Scientist: How does an antibody hold a surface where acidic side chains lie among exposed aromatic and aliphatic ones? That is the problem at this largely helical site on a barstar (barnase inhibitor) domain-containing protein.

The target is: MKNKIHYILKQNIDEILSSEDFVILFDGKKIRNKNELFSFLEETMDLPDSDNWSSLIDWLTDLSWLKADKYAFVFDNYNSFLADDFVSKELFLEILKEDVLPWWENDAKKYVVGGVAKSFQVYIIKND

The starting Fv is: VH: EVQLVQSGAEVKKPGASVKVSCKASGYTRTHYEMHWVRQAPGQGLEWIGYIFPVDGYTTYARKFQGRVTMTADTSTSTVYMELSSLRSEDTAVYYCARSLPLKHRGLAYWGQGTLVTVSS VL: DVQVTQSPSSLSASVGDRVTITCRSSQSLVRSAGINVLSWYLHKPGKAPQLLIYEASTRASGVPDRFSGSGSGTDFTLTISSLQPEDFATYYCQQRLSDPITFGQGTKVEIK

Backbone model:
Amino acid sequence: MKNKIHYILKQNIDEILSSEDFVILFDGKKIRNKNELFSFLEETMDLPDSDNWSSLIDWLTDLSWLKADKYAFVFDNYNSFLADDFVSKELFLEILKEDVLPWWENDAKKYVVGGVAKSFQVYIIKND
Amino acid sequence: EVQLVQSGAEVKKPGASVKVSCKASGYTRTHYEMHWVRQAPGQGLEWIGYIFPVDGYTTYARKFQGRVTMTADTSTSTVYMELSSLRSEDTAVYYCARSLPLKHRGLAYWGQGTLVTVSS
Amino acid sequence: DVQVTQSPSSLSASVGDRVTITCRSSQSLVRSAGINVLSWYLHKPGKAPQLLIYEASTRASGVPDRFSGSGSGTDFTLTISSLQPEDFATYYCQQRLSDPITFGQGTKVEIK
């Protein structure tokens, strides 16, 4: 299965996720700007630090401290997500699409000795 | 294959500025750090700083703070390092470098180097 | 700032010799994920530096298996099991636990 960004209906989410998924649920109403996003990710993913985009990419392409093989980023209230910071909203999604998802689908196995692919899916709930 | 191609050698007088370019090919995404490292004659490798081109975030070594400026042109995949108020001790080979795909795992890709000579 | 110091500053060796170079850090280089953020480079005059080892012990792509890295925390070693003619160069360790990135002062490996 390819890693990608999915647009889904809220009622379908429980059928898509399994107990094996490391799930991060983004409530767009609670994450309004870059600083709040970084604080949220640091708290929910135990990131050692993340005060710039380059460091965030570094950690999201590592994940070795989490010990999971399947990851799901689920966005609820997406229209409100980073609503005060449109530049950050575009960049975060671009990072997921162009750096994080492809890394775990193909590149980790290719570039890291002993590296393994991981399932990393992004779900955007459309009724926001 | 990732390749970093730098601009040619420069000869400058003390007090002048120099601007060195580094163009990336083979990996065209803008989501990477570009580092600058120099080596003066008879000296070791010295880190100058990096730029994250997509948002212009920069970090410079304390020694260069106030004299170095890094900029990027993402449309051409090119990064620039400008060093001002040049002194003879700034004579060095200047390298651009980056890690791909994980940047904390060392600087895997290096430019060919640009010799900057500062002499009266 | 995190500082790294190499030993020795230089050494003379013959082709076929086993060579060891040490790097000591002023702080532990272990990230929260257990990764030691230490790299080793080879540098020859007129050429760009070449990454040999990252994360203390992982060989970079295309690097011969005679090069190995070991160590954890503050003490690290680069080993060349059987020195070849192309291995006469200066070697640097480098940390990136935190910015600024710092390099060791270098170890020059010369023909005996």
């Amino acid at each position: 299965m390819k890693n990608k960004i999915h647009y889904i209906l809220k009622q379908n989410i429980d059928e898509i996720l399994s107990s094996e998924d490391f799930v991060i649920l983004f409530d767009g109403k609670k994450i309004r700007n870059k600083n709040e996003l970084f604080s949220f990710l640091e708290e929910t993913m135990d990131l050692p630090d993340s005060d710039n985009w380059s460091s965030l990419i570094d950690w999201l392409t590592d994940l070795s401290w989490l010990k999971a093989d399947k990851y799901a980023f689920v966005f609820d209230n997406y229209n409100s997500f980073l609503a005060d910071d449109f530049v950050s909203k575009e960049l975060f999604l671009e990072i997921l699409k162009e750096d994080v998802l492809p890394w775990w689908e193909n590149d980790a196995k290719k570039y890291v000795v002993g590296g393994v692919a991981k399932s990393f899916q992004v779900y955007i709930i459309k009724n926001d | 294959e990732v390749q970093l191609v730098q601009s040619g050698a420069e000869v400058k007088k003390p007090g002048a500025s120099v601007k060195v370019s580094c163009k990336a090919s083979g990996y065209t995404r803008t989501h990477y750090e570009m580092h600058w490292v120099r080596q003066a004659p008879g000296q070791g490798l010295e880190w100058i700083g990096y730029i994250f081109p997509v948002d212009g975030y920069t970090t410079y070594a304390r020694k260069f703070q106030g004299r170095v400026t890094m900029t990027a042109d993402t449309s051409t995949s090119t990064v620039y390092m400008e060093l001002s108020s040049l002194r003879s001790e700034d004579t060095a080979v200047y390298y651009c470098a980056r890690s791909l795909p994980l940047k904390h795992r060392g600087l895997a890709y290096w430019g060919q180097g640009t010799l900057v000579t500062v002499s009266s | 700032d995190v500082q790294v110091t190499q030993s020795p500053s230089s050494l003379s060796a013959s082709v076929g010799d086993r060579v060891t170079i040490t790097c000591r850090s002023s702080q532990s280089l272990v990230r929260s994920a257990g990764i030691n953020v230490l790299s080793w480079y080879l540098h020859k005059p007129g050429k760009a530096p070449q990454l040999l080892i990252y994360e203390a012990s992982t060989r970079a792509s295309g690097v011969p298996d005679r090069f190995s890295g070991s160590g954890s925390g503050t003490d690290f070693t680069l080993t060349i099991s059987s020195l070849q003619p192309e291995d006469f160069a200066t070697y640097y360790c480098q940390q990136r636990l935190s910015d600024p990135i710092t390099f060791g002062q270098g170890t020059k490996v010369e023909i005996k």

Colleague: It has to accommodate the charges while covering the nonpolar patches. Every structure and every shift in binding described here is computed, with no measurement to confirm it. H: and L: mark the antibody's heavy and light chains, each numbered sequentially, and target residues have no prefix. Each trial modifies the best design so far, the incumbent, and is compared with it.

Scientist: What does H:A108→D do? This CDR-H3 alanine has no lasting contact with the target.

Colleague: It is predicted to be helpful and enters the incumbent. The aspartate makes no lasting contact either, so any effect is presumably indirect. H:P101 moves from W103 to I57, which H:F52 leaves, while H:R105 meets Y111 and the L:A33 backbone hydrogen-bonds to S64.

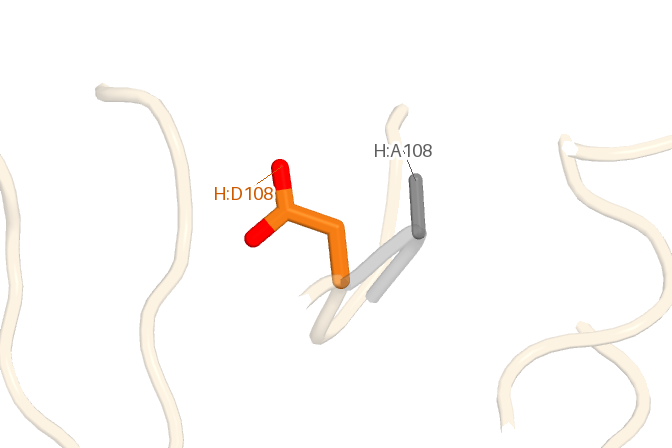
H:A108→D, with the old side chain gray and the new orange; target residues, blue in close-ups, are too distant to appear here. Throughout, dashed lines are the polar contacts of just the one model drawn; the text goes by what most predictions agree on, which may be fewer bonds.

Scientist: In CDR-H2, H:F52 rests on W53 and S54, and H:V54 on L91. What about H:F52→L/H:V54→Y?

Colleague: That pair is predicted to bind far worse and is dropped. The variant cannot be placed reliably on the target, so its contacts are unknown. Losing a flat ring or crowding L91 might be responsible, but the trial doesn't separate the two changes.

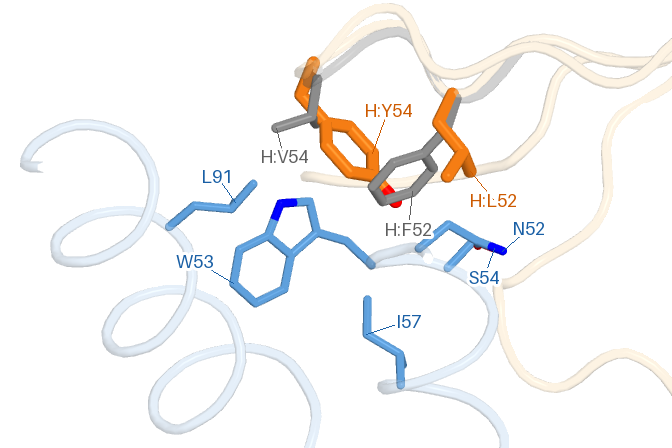
H:F52→L/H:V54→Y laid onto the earlier design's pose, near W53, S54, I57 and L91.

Scientist: And L:S32→G, in CDR-L1, where the serine hydrogen-bonds to S64?

Colleague: It underperforms badly in silico, so the incumbent stands. Glycine only grazes D62 and S64. The heavy chain gains contacts, including a salt bridge from H:R105 to D107, but H:L102 leaves W103, H:H31 loses its packing against D99, and the H:K103 backbone loses its bond to D58. Removing the serine may let the whole interface shift.

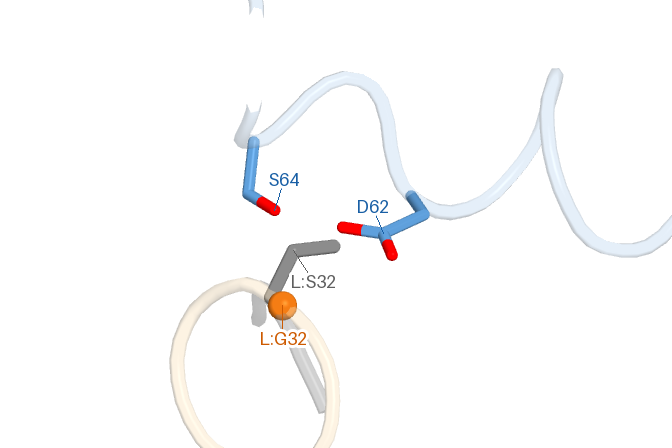
L:S32→G near D62 and S64, with the old binder laid onto the new pose.

Scientist: H:R29 in CDR-H1 forms a salt bridge with D107. How does H:R29→K fare?

Colleague: The change is predicted to be neutral, and arginine stays. Lysine pairs with D99 instead, which suggests that either cation can find an acidic partner here.

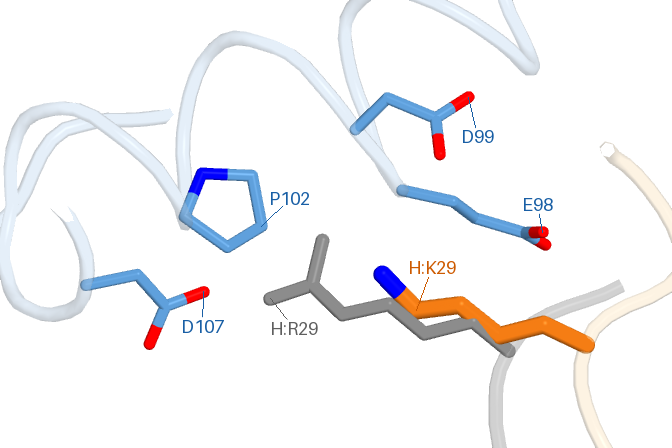
H:R29→K with target residues E98, D99, P102 and D107.

Scientist: What happens with H:L102→P? That CDR-H3 leucine lies against T61 and W103.

Colleague: The variant is predicted to bind better and becomes the incumbent. Proline keeps the W103 contact, and H:H31 picks up L91. The proline ring may stiffen the loop while still offering a nonpolar face to the tryptophan.

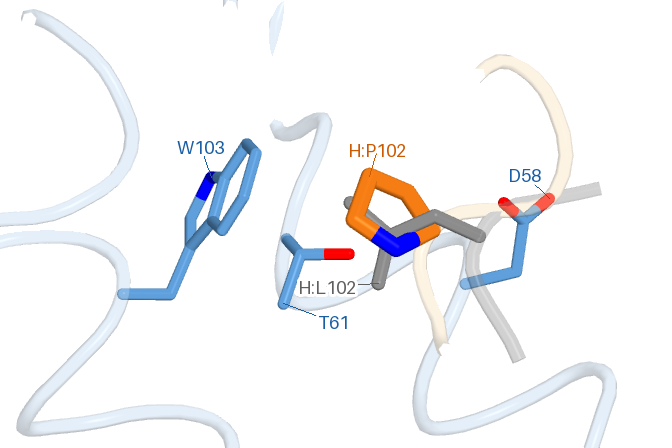
H:L102→P beside D58, T61 and W103.

Scientist: H:Y57 in CDR-H2 both leans on N52 and hydrogen-bonds to it. What about H:Y57→S?

Colleague: It is predicted to weaken binding, so tyrosine remains. Serine scarcely reaches N52. It still has a hydroxyl, but probably needs the ring's length to deliver it, and it offers much less surface.

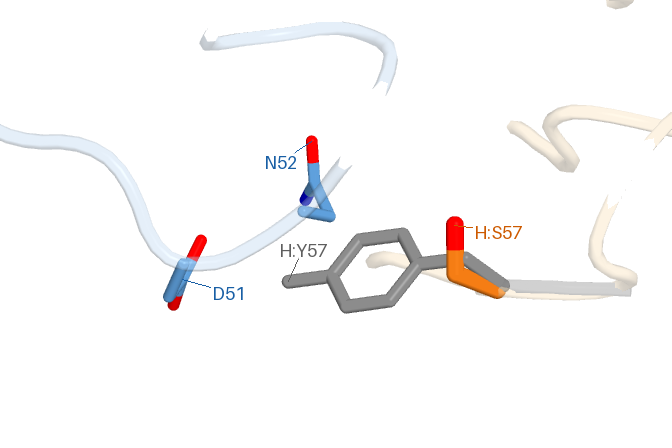
H:Y57→S beside D51 and N52.

Scientist: In CDR-H3, H:K103 lies against D58 and bonds to it through the backbone. What does H:K103→G do?

Colleague: Glycine is predicted to be harmful and isn't kept. The backbone bond survives, but the packing against D58 disappears. The side chain seems to contribute something of its own, and glycine may also loosen the loop.

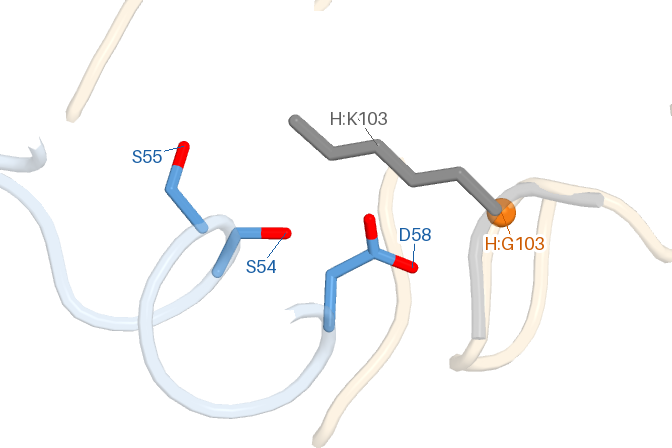
H:K103→G with S54, S55 and D58.

Scientist: How about H:Y50→Q? This CDR-H2 tyrosine only brushes N52 and S54.

Colleague: The variant underperforms in silico and is set aside. Glutamine has no persistent target contact. So small a loss hardly explains the result, though the ring may support neighbouring antibody residues.

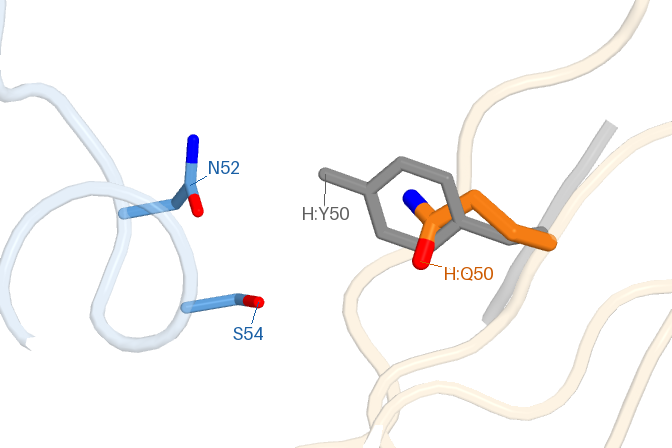
H:Y50→Q near N52 and S54.

Scientist: Back at the lysine that covers D58 and bonds to it, what about H:K103→N?

Colleague: Asparagine is predicted to be deleterious, leaving the incumbent unchanged. Both the backbone bond and the packing persist, so the contacts don't account for it. Like glycine, though, asparagine removes a positive charge beside an aspartate, which may be the shared cost.

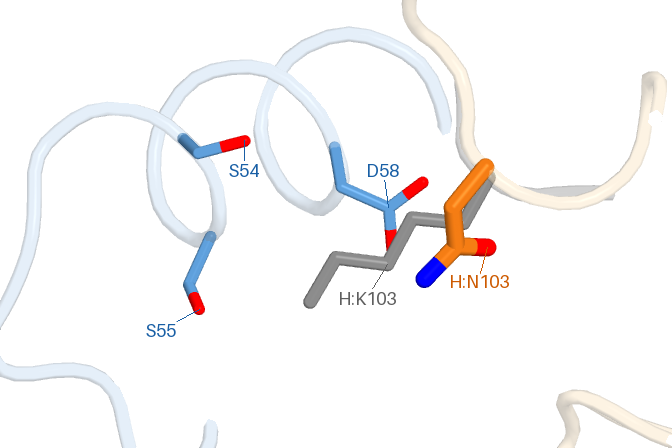
H:K103→N with S54, S55 and D58.

Scientist: L:E55 in CDR-L2 makes glancing contact with Y111, V112 and V113. What follows from L:E55→M?

Colleague: It is predicted to weaken binding greatly, and glutamate stays. Methionine settles against Y111, while H:R105 loses its contact with that ring. Perhaps the glutamate helps position the arginine, or methionine displaces it. A nonpolar neighbourhood doesn't always call for another nonpolar side chain.

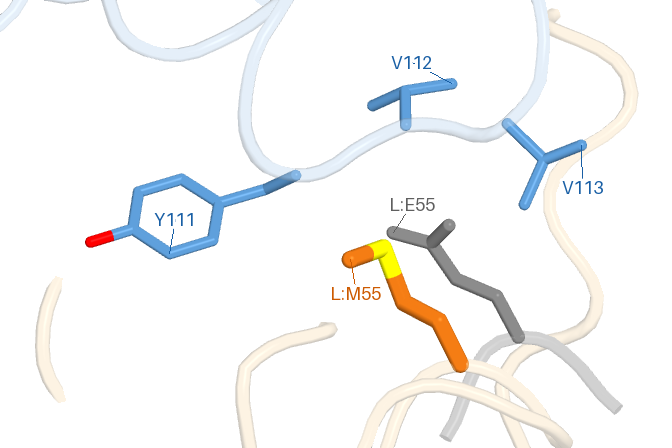
L:E55→M beside Y111, V112 and V113.

Scientist: Its framework neighbour L:Y54 just skims Y111. And L:Y54→F?

Colleague: That is predicted to be harmless, with no clear gain, so it isn't adopted. Phenylalanine skims Y111 too, suggesting that the hydroxyl matters little.

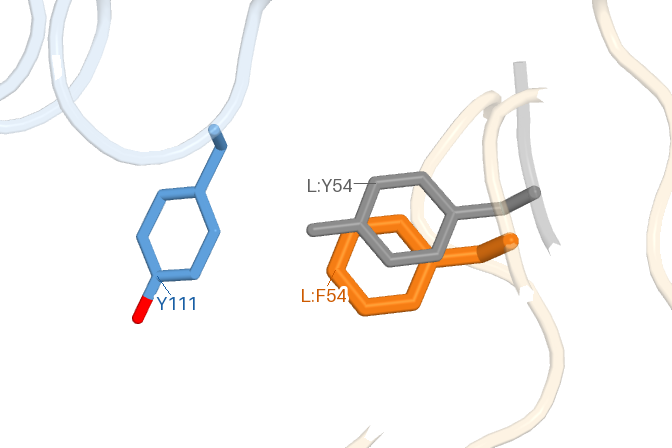
L:Y54→F near Y111.

Scientist: What about H:K103→R/L:S32→G? The lysine has its packing and backbone bond at D58, and the serine its bond to S64.

Colleague: The pair outperforms the incumbent in silico, and both changes are carried forward. Arginine keeps the D58 contacts and adds a hydrogen bond to S55. Glycine hardly meets S64, and L:A33 loses its bond there, but H:H104 now touches W103 and L:R31 bonds to the D58 backbone.

Arginine retains the charge that glycine and asparagine lack at H:103, and has more hydrogen-bond donors than lysine. Since L:S32→G alone is predicted to be very harmful in an earlier incumbent, its effect may be offset here or depend on context. Arginine is never tried alone, so the credit belongs to the pair.

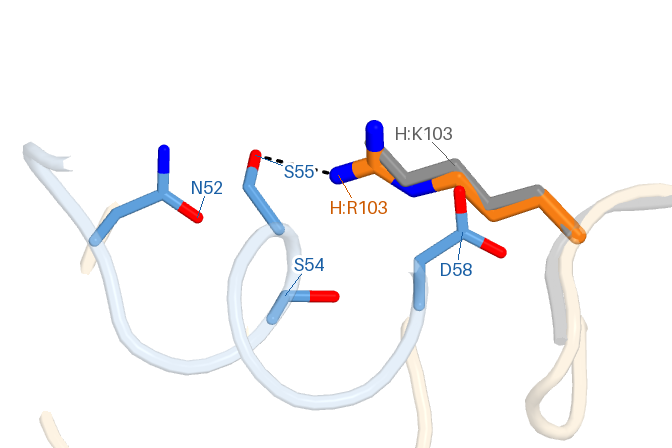
H:K103→R with N52, S54, S55 and D58.

Scientist: H:H31 in CDR-H1 touches L91, E94, I95 and D99, hydrogen-bonding to both acids, and H:P102 now rests on T61 and W103. How does H:H31→Y/H:P102→L do?

Colleague: It is predicted to bind worse, and neither change is kept. Tyrosine additionally reaches I57 but loses the bond to E94, which H:T30 takes up. Leucine touches only T61. H:R103 loses its backbone bond to D58, and H:R105 trades Y111 for D107. Undoing the proline plausibly costs something, given the earlier comparison, but the bulkier tyrosine may also shift the fit.

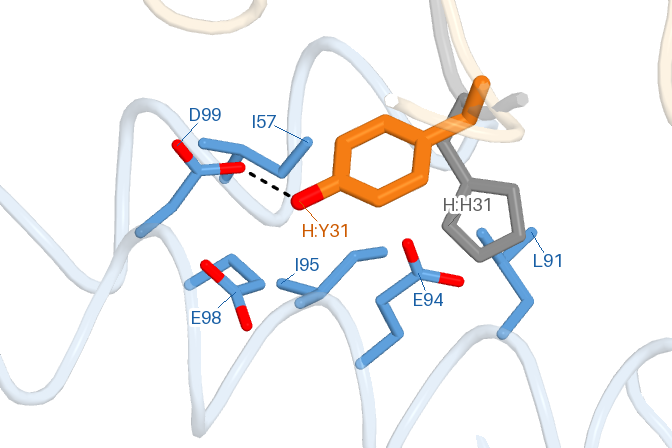
H:H31→Y among I57, L91, E94, I95 and D99, with the old binder laid onto the new pose.

Scientist: And H:R105→K/L:I35→V? The CDR-H3 arginine lies on Y111, and the CDR-L1 isoleucine on V112.

Colleague: Together they are predicted to be deleterious, so the incumbent holds. Lysine leaves Y111 and only grazes D107, while valine meets Y111 instead of V112. H:R103 gains a salt bridge to D58 and L:E55 a bond to Y111, but H:R103 loses S55 and H:P102 loses W103. The flat guanidinium and longer isoleucine may fit this patch better, though their shares can't be separated.

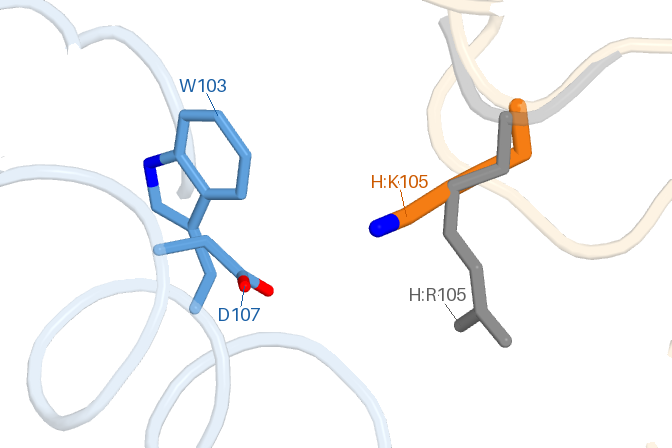
H:R105→K near W103 and D107, with the old binder laid onto the new pose.

Scientist: Which design comes out best overall?

Colleague: The one carrying H:L102→P/H:K103→R/H:A108→D/L:S32→G. It is predicted to bind far better than the start, and its interface is modelled with confidence.

Its sequence is: VH: EVQLVQSGAEVKKPGASVKVSCKASGYTRTHYEMHWVRQAPGQGLEWIGYIFPVDGYTTYARKFQGRVTMTADTSTSTVYMELSSLRSEDTAVYYCARSLPPRHRGLDYWGQGTLVTVSS VL: DVQVTQSPSSLSASVGDRVTITCRSSQSLVRGAGINVLSWYLHKPGKAPQLLIYEASTRASGVPDRFSGSGSGTDFTLTISSLQPEDFATYYCQQRLSDPITFGQGTKVEIK

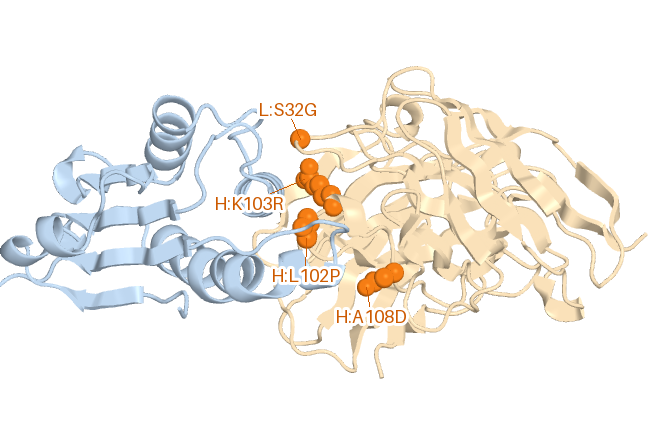
The final complex, with the target pale blue, the binder pale orange and side chains that differ from the start as orange spheres.

Scientist: So what does this target want from a binder?

Colleague: The predictions favor cations and hydrogen-bond donors facing its acids. H:R103 meets D58 and S55, L:R31 pairs with D58 and D62, and H:H31 bonds to E94 and D99. At H:29, arginine and lysine serve about equally.

They also favor close cover of the nonpolar surface: H:F52 on W53 and I57, a small H:V54 on L91, H:P102 and H:H104 on W103, H:R105 on Y111, and L:I35 on V112. Tyrosine at H:57 reaches N52, while H:E33 bonds to S54 and H:D55 pairs with K34. Several of these preferences rest only on modelled contacts or paired changes.

The predictions argue against removing the charge at H:103, shortening H:Y57, or introducing L:S32→G by itself. Residues with little direct contact also need care, since aspartate at H:108, tyrosine at H:50 and glutamate at L:55 are each favored over the alternative examined.